A tyrosine on a short helix, with an asparagine on one side and an exposed loop on the other, marks this site on tRNA (guanine-N(1)-)-methyltransferase. Nearby lie the end of another helix and several lysines and arginines. Every structure and outcome described here is computed, and none comes from an experiment.

The target sequence: MPKIRFDVLTIFPSLFDCFLNESIINKAIKKGILKIDIHDVRNYITDKHKVVDDRPYGGGIGMVLKIDPFYNCLKSICRFKVLEKAKTTKKIEVLSKNTKIVLLGPRGKKFNQKKAYEYSKLNRLIMVAGRYEGIDERIKYLVDEEISIGDFVVMGGEVPAMMIIEAVSRLIPGVLGKPKLLDERITEDKGFIEYPQYTRPSIFEPKKGVKWEVPKVLLTGDHKKIAEWRQKKGKVVK

The starting design, a 69-residue minibinder: SKEEDEEFMDDIREIFQIFMSYYPNDKKRLRKLLSMFQQLLSDTKEEGGAEEVIELLESVIAKLKEQIQ

Predicted complex (target, then binder):
Amino acid sequence: MPKIRFDVLTIFPSLFDCFLNESIINKAIKKGILKIDIHDVRNYITDKHKVVDDRPYGGGIGMVLKIDPFYNCLKSICRFKVLEKAKTTKKIEVLSKNTKIVLLGPRGKKFNQKKAYEYSKLNRLIMVAGRYEGIDERIKYLVDEEISIGDFVVMGGEVPAMMIIEAVSRLIPGVLGKPKLLDERITEDKGFIEYPQYTRPSIFEPKKGVKWEVPKVLLTGDHKKIAEWRQKKGKVVK
Amino acid sequence: SKEEDEEFMDDIREIFQIFMSYYPNDKKRLRKLLSMFQQLLSDTKEEGGAEEVIELLESVIAKLKEQIQ
Repeated sequence: MPKIRFDVLTIFPSLFDCFLNESIINKAIKKGILKIDIHDVRNYITDKHKVVDDRPYGGGIGMVLKIDPFYNCLKSICRFKVLEKAKTTKKIEVLSKNTKIVLLGPRGKKFNQKKAYEYSKLNRLIMVAGRYEGIDERIKYLVDEEISIGDFVVMGGEVPAMMIIEAVSRLIPGVLGKPKLLDERITEDKGFIEYPQYTRPSIFEPKKGVKWEVPKVLLTGDHKKIAEWRQKKGKVVK
Repeated sequence: SKEEDEEFMDDIREIFQIFMSYYPNDKKRLRKLLSMFQQLLSDTKEEGGAEEVIELLESVIAKLKEQIQ
């Protein structure tokens, strides 16, 4: 059993090919720590014209991804029931333990380090990636939340899905080679500590007479002073 | 519950029927569905799922394998 499963519903599954072959991600998959499945929503088109999108009701520019291929794709990968009377926007109940379905879109709550930590505790994260001018709004009946990767709009949810997989995966024990060092950098409120880092050479000369030096404290071998310097110079990514 | 099991089985049958109606000879699509149903079967067995659900999944998997040949 993997420690976490990722599923991405997308119309462009090939965008993930190089990502899945990245050394750290690929090794984690081969070790059985991660399972990452990319689902081609186009395989679930039932329209005779074999299109995944159509013109929006009410007019507008562009094309909107249809709900039925996404719904059928979801039914093929997980068990859920449709609620006849729902008091919230979500109108299905997923019957698998510790599973979340999220929509990747610009109207969502901003993804951050705390959210990455929360997702790292799931058994399964299912991500819906839309493209074009959007996806039929009824998709929100199928998802627990909508997640934005930042205060900008991208062409689709595929790159955001890759960013989320990376951010969550590096928190899973066994993915990075040094789990104890990772734990020391996670704060009580689930942020991540970043501090300035330097390596050899201790002096870099970009041109004659100009020197860019490593802070002297890092060259002393004084672990206590180095730790104090890192705390002062560090930043918590929240 | 038995109601939740029946709903799940109806969903499986519906998806299977969609593929048989729209893509009966599309071996690439049928192989992908086969893989997804095999994963559902594995998940169901691990969770201690109902025998009726297991039997249905095994039946549709067998039919998909025949259709792909």

The binder lays two helices across the site. On helix 1, Glu4, Asp5, Asp11 and Glu14 form salt bridges with the target's Lys81, Arg79 and Lys75, while Phe8, Ile15, Ile18, Phe19 and Tyr22 supply the packing, with Phe19 against that target tyrosine, Tyr44. Helix 2 runs from Arg29, beside the target's Asn43, through Met36 and Leu40 to Asp43, which pairs with the target's Arg5. Each candidate is compared with the baseline, meaning the best design up to that point.

Phe8Leu, near the start of helix 1, ranks lower than the starting design. The phenylalanine lies against the target's Arg79, a loop residue, and with leucine the binder cannot be placed reliably. An aromatic ring offers a broad, flat surface to an arginine side chain, and a smaller, branched group probably cannot stand in for it.

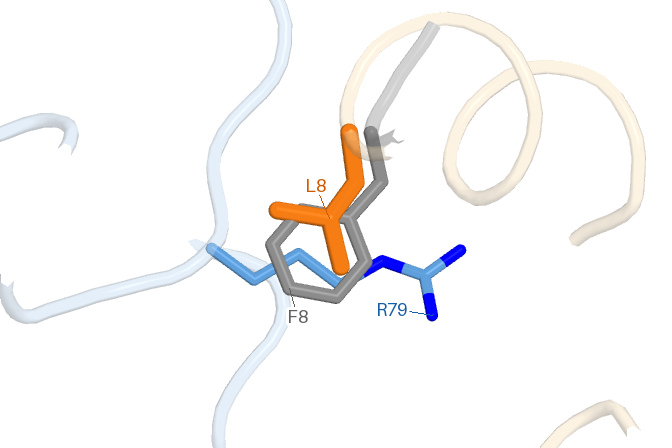
Phe8Leu laid onto the baseline's pose beside the target's Arg79, with the old side chain in gray, the new one in orange and the target residue in blue. Here and below, any dashes link polar atoms that lie close in one sampled model; the text goes by what most predictions agree on, which may be fewer bonds.

With Tyr22Asn, at the far end of helix 1, the modelled interface improves. The tyrosine rests on the target's Thr46, whereas the asparagine hydrogen-bonds to the backbone of Ile45 and to Lys50 in the same loop. That loop seems better served by a short amide, which can both donate and accept, than by a bulky ring. Other contacts shift too: the binder's Ile15 picks up the target's Tyr44 and Ser76, and the binder's Tyr23 gives up its own bond to the Ile45 backbone. This candidate becomes the baseline.

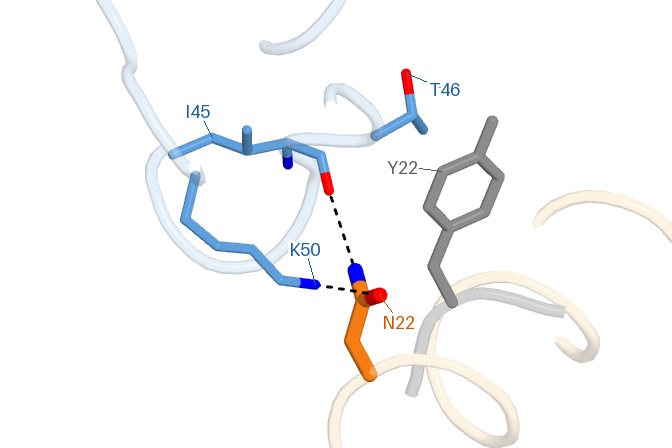
Tyr22Asn with the target's Ile45, Thr46 and Lys50.

Lys32Ser, on helix 2, leaves the ranking about where it was. The lysine only grazes the target's Ile38, and serine finds no lasting partner, so there appears to be little at stake in the exchange. The binder's Met36 moves from the target's Ser76 to His39 and Ile77 with no net benefit, and the baseline keeps its lysine.

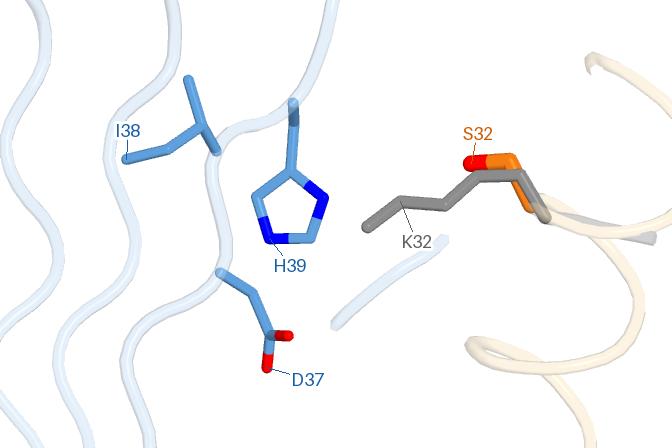
Lys32Ser opposite the target's Asp37, Ile38 and His39.

The modelled interface deteriorates with Arg29Ser, a turn earlier on the same helix. Arginine both lies along the target's Asn43 and hydrogen-bonds to it, while serine hardly reaches it. The bond from the binder's Asn22 to the target's Lys50 also goes. Serine is polar too, so the missing property is probably length, and some new packing around the target's Tyr44 does not compensate.

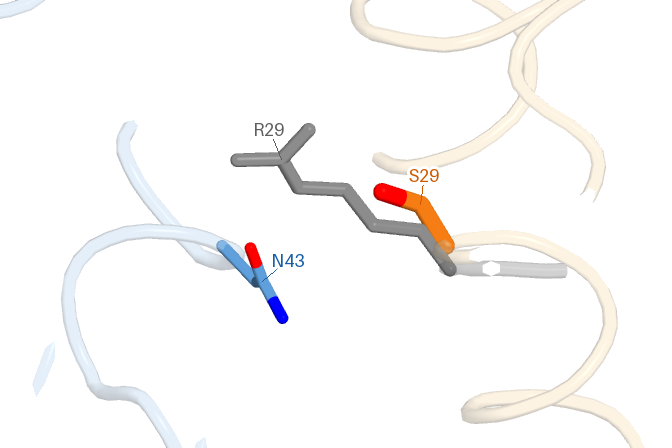
Arg29Ser next to the target's Asn43.

Ile15Ser, in the middle of helix 1, ranks lower. In the baseline, this isoleucine sits among the target's Tyr44, Asn72, Lys75 and Ser76, bridging two target helices. The serine variant has no dependable docked arrangement, which suggests that a small hydroxyl side chain leaves too much of that space unfilled.

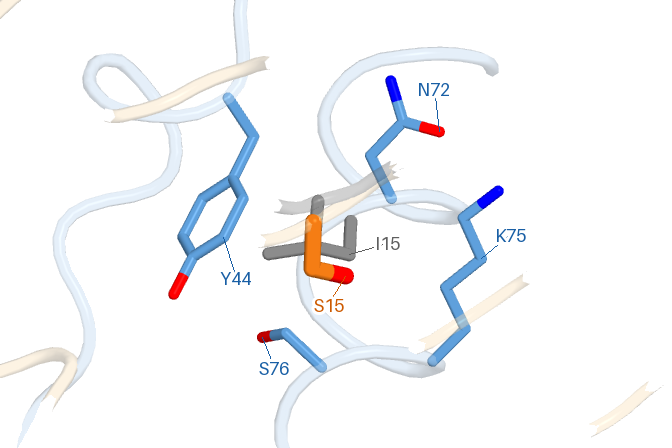
Ile15Ser among the target's Tyr44, Asn72, Lys75 and Ser76.

Leu40Val, on helix 2, makes the modelled interface deteriorate sharply. Leucine reaches the target's Cys78, just past the end of a helix, and with valine the position of the binder becomes uncertain. Both residues are hydrophobic, so shape is the likely issue. Valine is shorter and branches close to the backbone, which also makes it less comfortable in a helix.

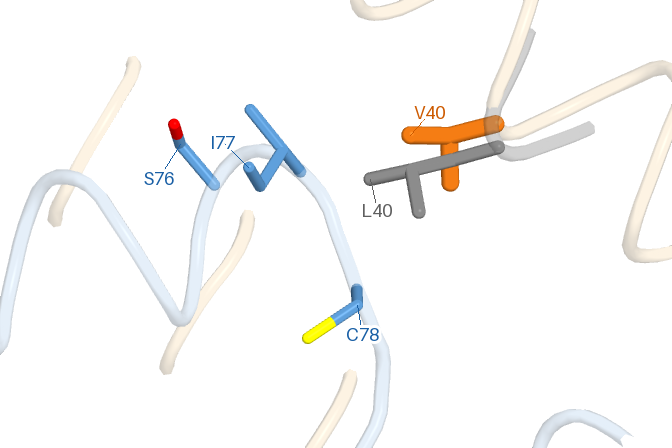
Leu40Val facing the target's Ser76, Ile77 and Cys78.

Back at position 32 of helix 2, Lys32Ala ranks lower. A marginal contact with the target's Ile38 gives way to an equally marginal one with Asn43. The clearer change is across the binder, where Asn22 loses its bonds to the target's Ile45 and Lys50 and takes the Thr46 backbone instead. Since serine is tolerated here, loss of the lysine's charge is an unlikely cause, and the local contacts do not explain why alanine differs.

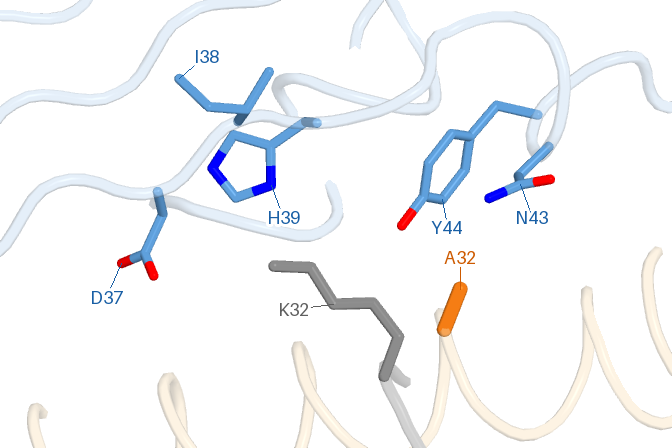
Lys32Ala with the target's Asp37, Ile38, His39, Asn43 and Tyr44.

Ile15Gln, on helix 1, ranks far lower than the baseline. As with serine, no trustworthy pose remains to compare with the isoleucine's packing between the target's Tyr44 and the helix carrying Lys75. Glutamine has ample length, so size alone cannot account for both results. Together they suggest that this partly enclosed spot needs nonpolar bulk, and that a polar group would shed water there for little return.

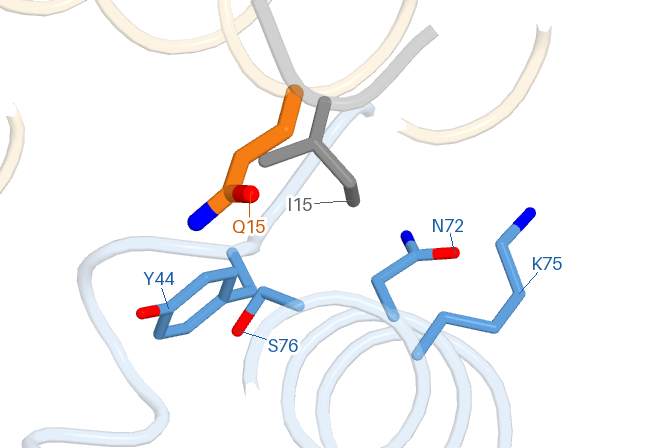
Ile15Gln surrounded by the target's Tyr44, Asn72, Lys75 and Ser76.

Gln39Asn shortens a helix 2 side chain by one methylene, and the modelled interface improves. Glutamine leans on the target's Arg5, while asparagine merely brushes Arg5, Lys35 and Asp37 on the target's strands. Meanwhile the binder's Met36 trades the target's Ser76 for His39 and Ile77, but that same shift brings no gain with Lys32Ser. The contacts therefore leave this improvement unexplained. The mutation joins Tyr22Asn in the baseline.

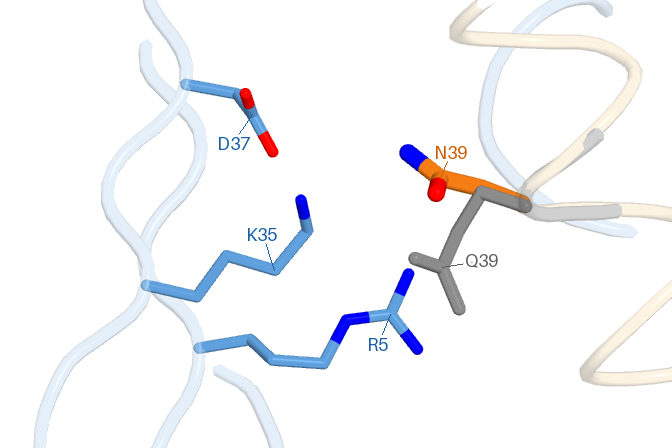
Gln39Asn near the target's Arg5, Lys35 and Asp37.

Met36Asn, midway along helix 2, ranks far higher. Methionine lies against the target's His39 and Ile77, whereas asparagine hydrogen-bonds to the target's Tyr44 and Ser76. Both of those residues carry hydroxyls, and a compact amide can link them across the two target helices. The likely gain comes from replacing a flexible side chain, whose partners vary between candidates, with directional bonds at the center of the site. The baseline now carries asparagine at positions 22, 36 and 39.

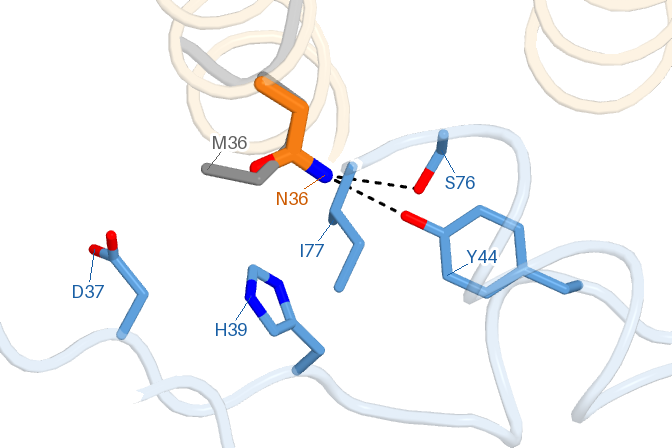
Met36Asn with the target's Asp37, His39, Tyr44, Ser76 and Ile77.

Against this new baseline, Leu40Glu on helix 2 ranks far lower. Leucine here covers the target's Ile77 and Cys78. Glutamate keeps touching Cys78 and even hydrogen-bonds to its backbone, but lets go of Ile77. That bond presumably falls well short of paying for the lost packing and for a charge pressed against a nonpolar patch.

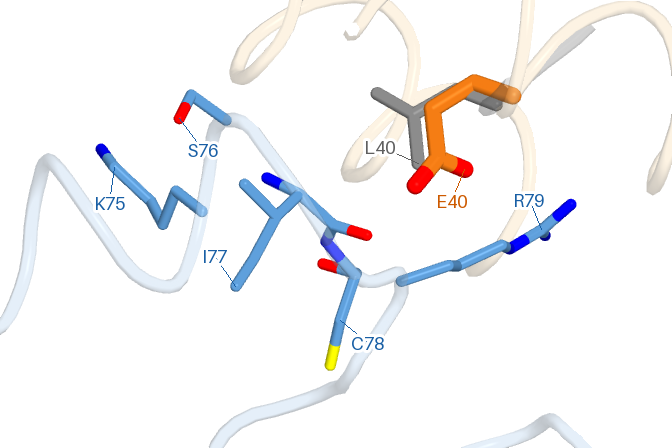
Leu40Glu beside the target's stretch from Lys75 to Arg79.

With Leu40His at the same position, the modelled interface also deteriorates, though less severely. Histidine retains the leucine's target partners, Ile77 and Cys78, and adds both packing and a backbone hydrogen bond at Ser76. A richer set of contacts evidently need not be a better one. Taken with valine and glutamate, the result suggests that this patch prefers leucine's combination of reach and purely nonpolar surface.

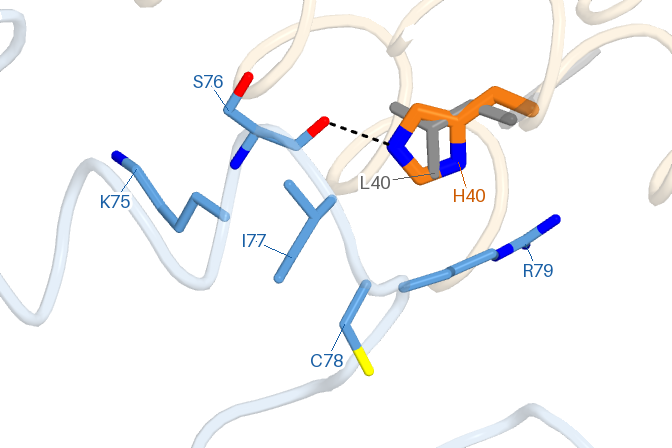
Leu40His alongside the target's Lys75, Ser76, Ile77, Cys78 and Arg79.

Phe8Leu, now made on helix 1 of the three-asparagine baseline, again ranks lower. This time there is a pose to inspect, and the leucine has left the target's Arg79 for Leu95. The binder's Glu4 loses its backbone hydrogen bond to Arg79, and Asp5 loses its salt bridge to the same residue. The ring thus seems to hold the arginine where its other partners can reach it, and a new bond from the binder's Glu7 to the backbone of the target's Val82 is not enough in exchange.

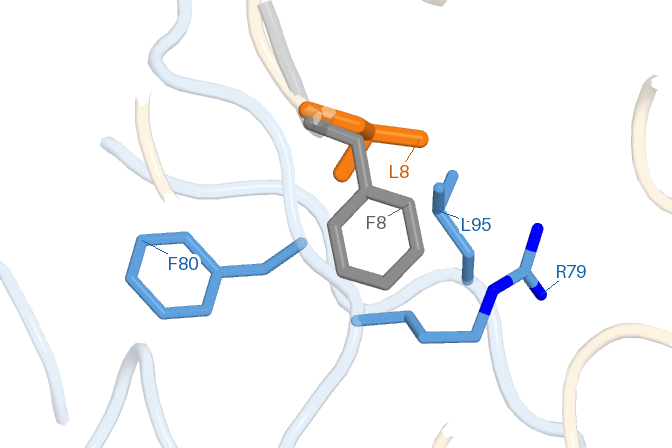
Phe8Leu with the target's Arg79, Phe80 and Leu95.

Ile18His, on helix 1, comes out about level with the baseline. Histidine keeps the isoleucine's contact with the target's Thr46 and adds a hydrogen bond to the backbone of the target's Asn43. However, the binder's Asn22 and Tyr23 lose their bonds to the target backbone at Ile45 and Arg42, and the binder's Ile15 slips off Asn72 of the target. The gains and losses plausibly cancel, and isoleucine stays.

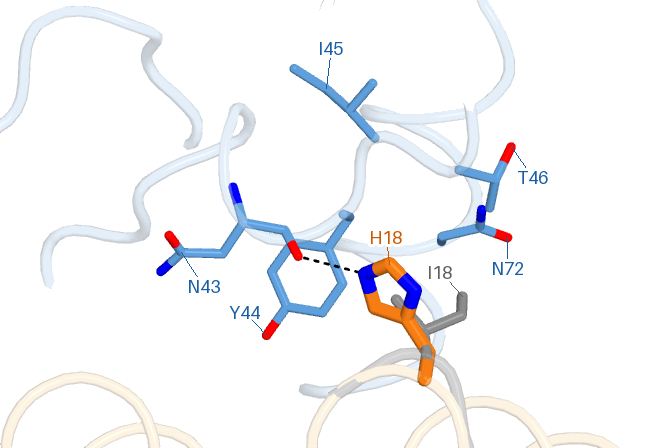
Ile18His near the target's Asn43, Tyr44, Ile45, Thr46 and Asn72.

The ranking is essentially unchanged by Glu47Ala, at the end of helix 2. Glutamate touches the target's Ser96, in a loop at the rim of the site, and alanine makes no consistent contact. Such an exposed contact, with no salt bridge behind it, probably contributes little. The mutation is not carried forward.

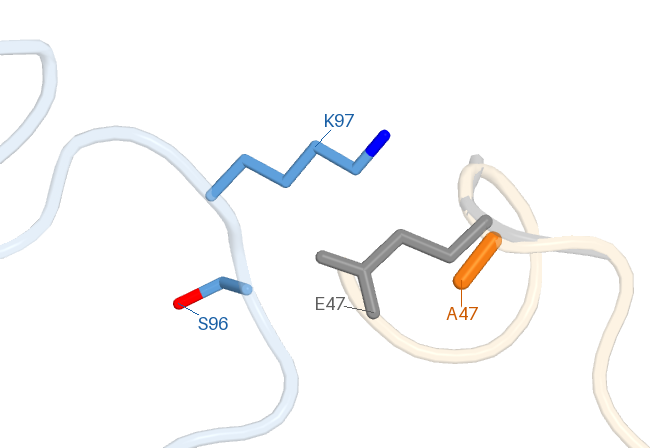
Glu47Ala opposite the target's Ser96 and Lys97.

Asp11Tyr, on helix 1, causes the modelled interface to deteriorate. Aspartate both sits against the target's Lys75 and forms a salt bridge with it. Tyrosine preserves the packing and reaches the target's Tyr71 with a hydrogen bond, but it has no charge to offer the lysine. On this basic stretch of surface, the ion pair appears to be worth more.

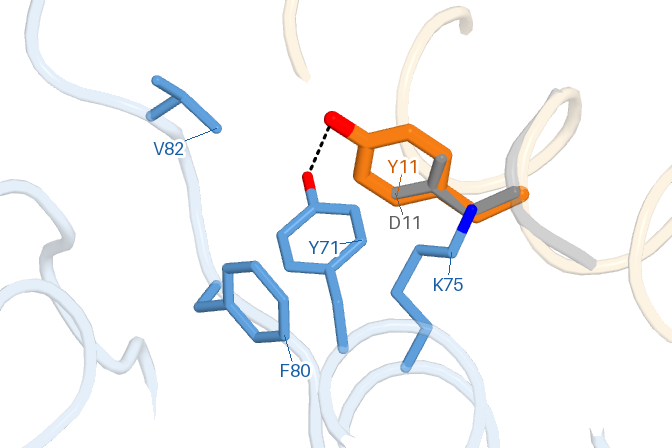
Asp11Tyr with the target's Tyr71, Lys75, Phe80 and Val82.

Glu4Tyr, in the first turn of helix 1, ranks lower. Tyrosine keeps the glutamate's backbone hydrogen bond to the target's Arg79 and its packing against Lys81, but the salt bridge to that lysine disappears. The binder's Glu7 comes into contact with Lys81 without replacing the bridge. As at position 11, the simplest reading is that the negative charge matters.

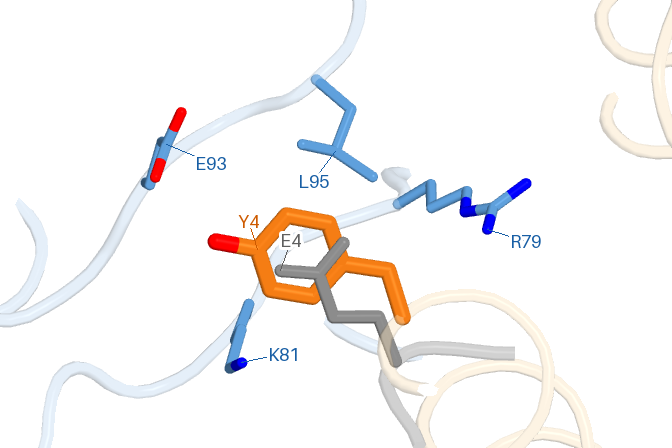
Glu4Tyr beside the target's Arg79, Lys81, Glu93 and Leu95.

The best design overall is Tyr22Asn/Met36Asn/Gln39Asn, which ranks far higher than the start and has a confidently predicted interface.

Its sequence: SKEEDEEFMDDIREIFQIFMSNYPNDKKRLRKLLSNFQNLLSDTKEEGGAEEVIELLESVIAKLKEQIQ

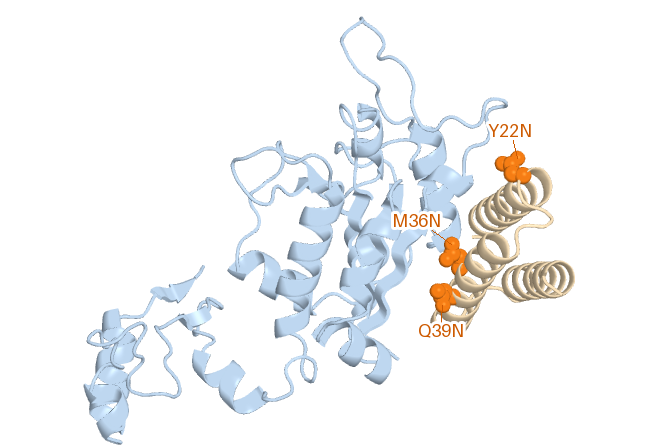
The whole final complex, with the target in pale blue, the binder in pale orange and the side chains of Tyr22Asn/Met36Asn/Gln39Asn as orange spheres.

For this target, the predictions favor short amides where the surface offers hydrogen-bond partners. The binder's Asn36, linking the target's Tyr44 and Ser76, gives the largest gain, and Asn22 engages the target's loop at Ile45 and Lys50. Asparagine is also preferred to glutamine at binder position 39, for reasons less clear. Around these, the predictions favor well-fitted packing from the binder: isoleucine at 15 between the two target helices, leucine at 40 on Ile77 and Cys78, and phenylalanine at 8 against Arg79. A long arginine at 29 reaches the target's Asn43, and acids at 4 and 11 answer the target's Lys81 and Lys75.

The changes to avoid, by the same predictions, are polar side chains at binder positions 15 and 40, smaller ones at 8, 29 and 40, and trading either of those acids for an aromatic ring, even when the replacement brings a new hydrogen bond. There is some latitude toward the edges of the binder's interface, where histidine at 18, alanine at 47 and serine at 32 make little difference, although alanine at 32 is disfavored.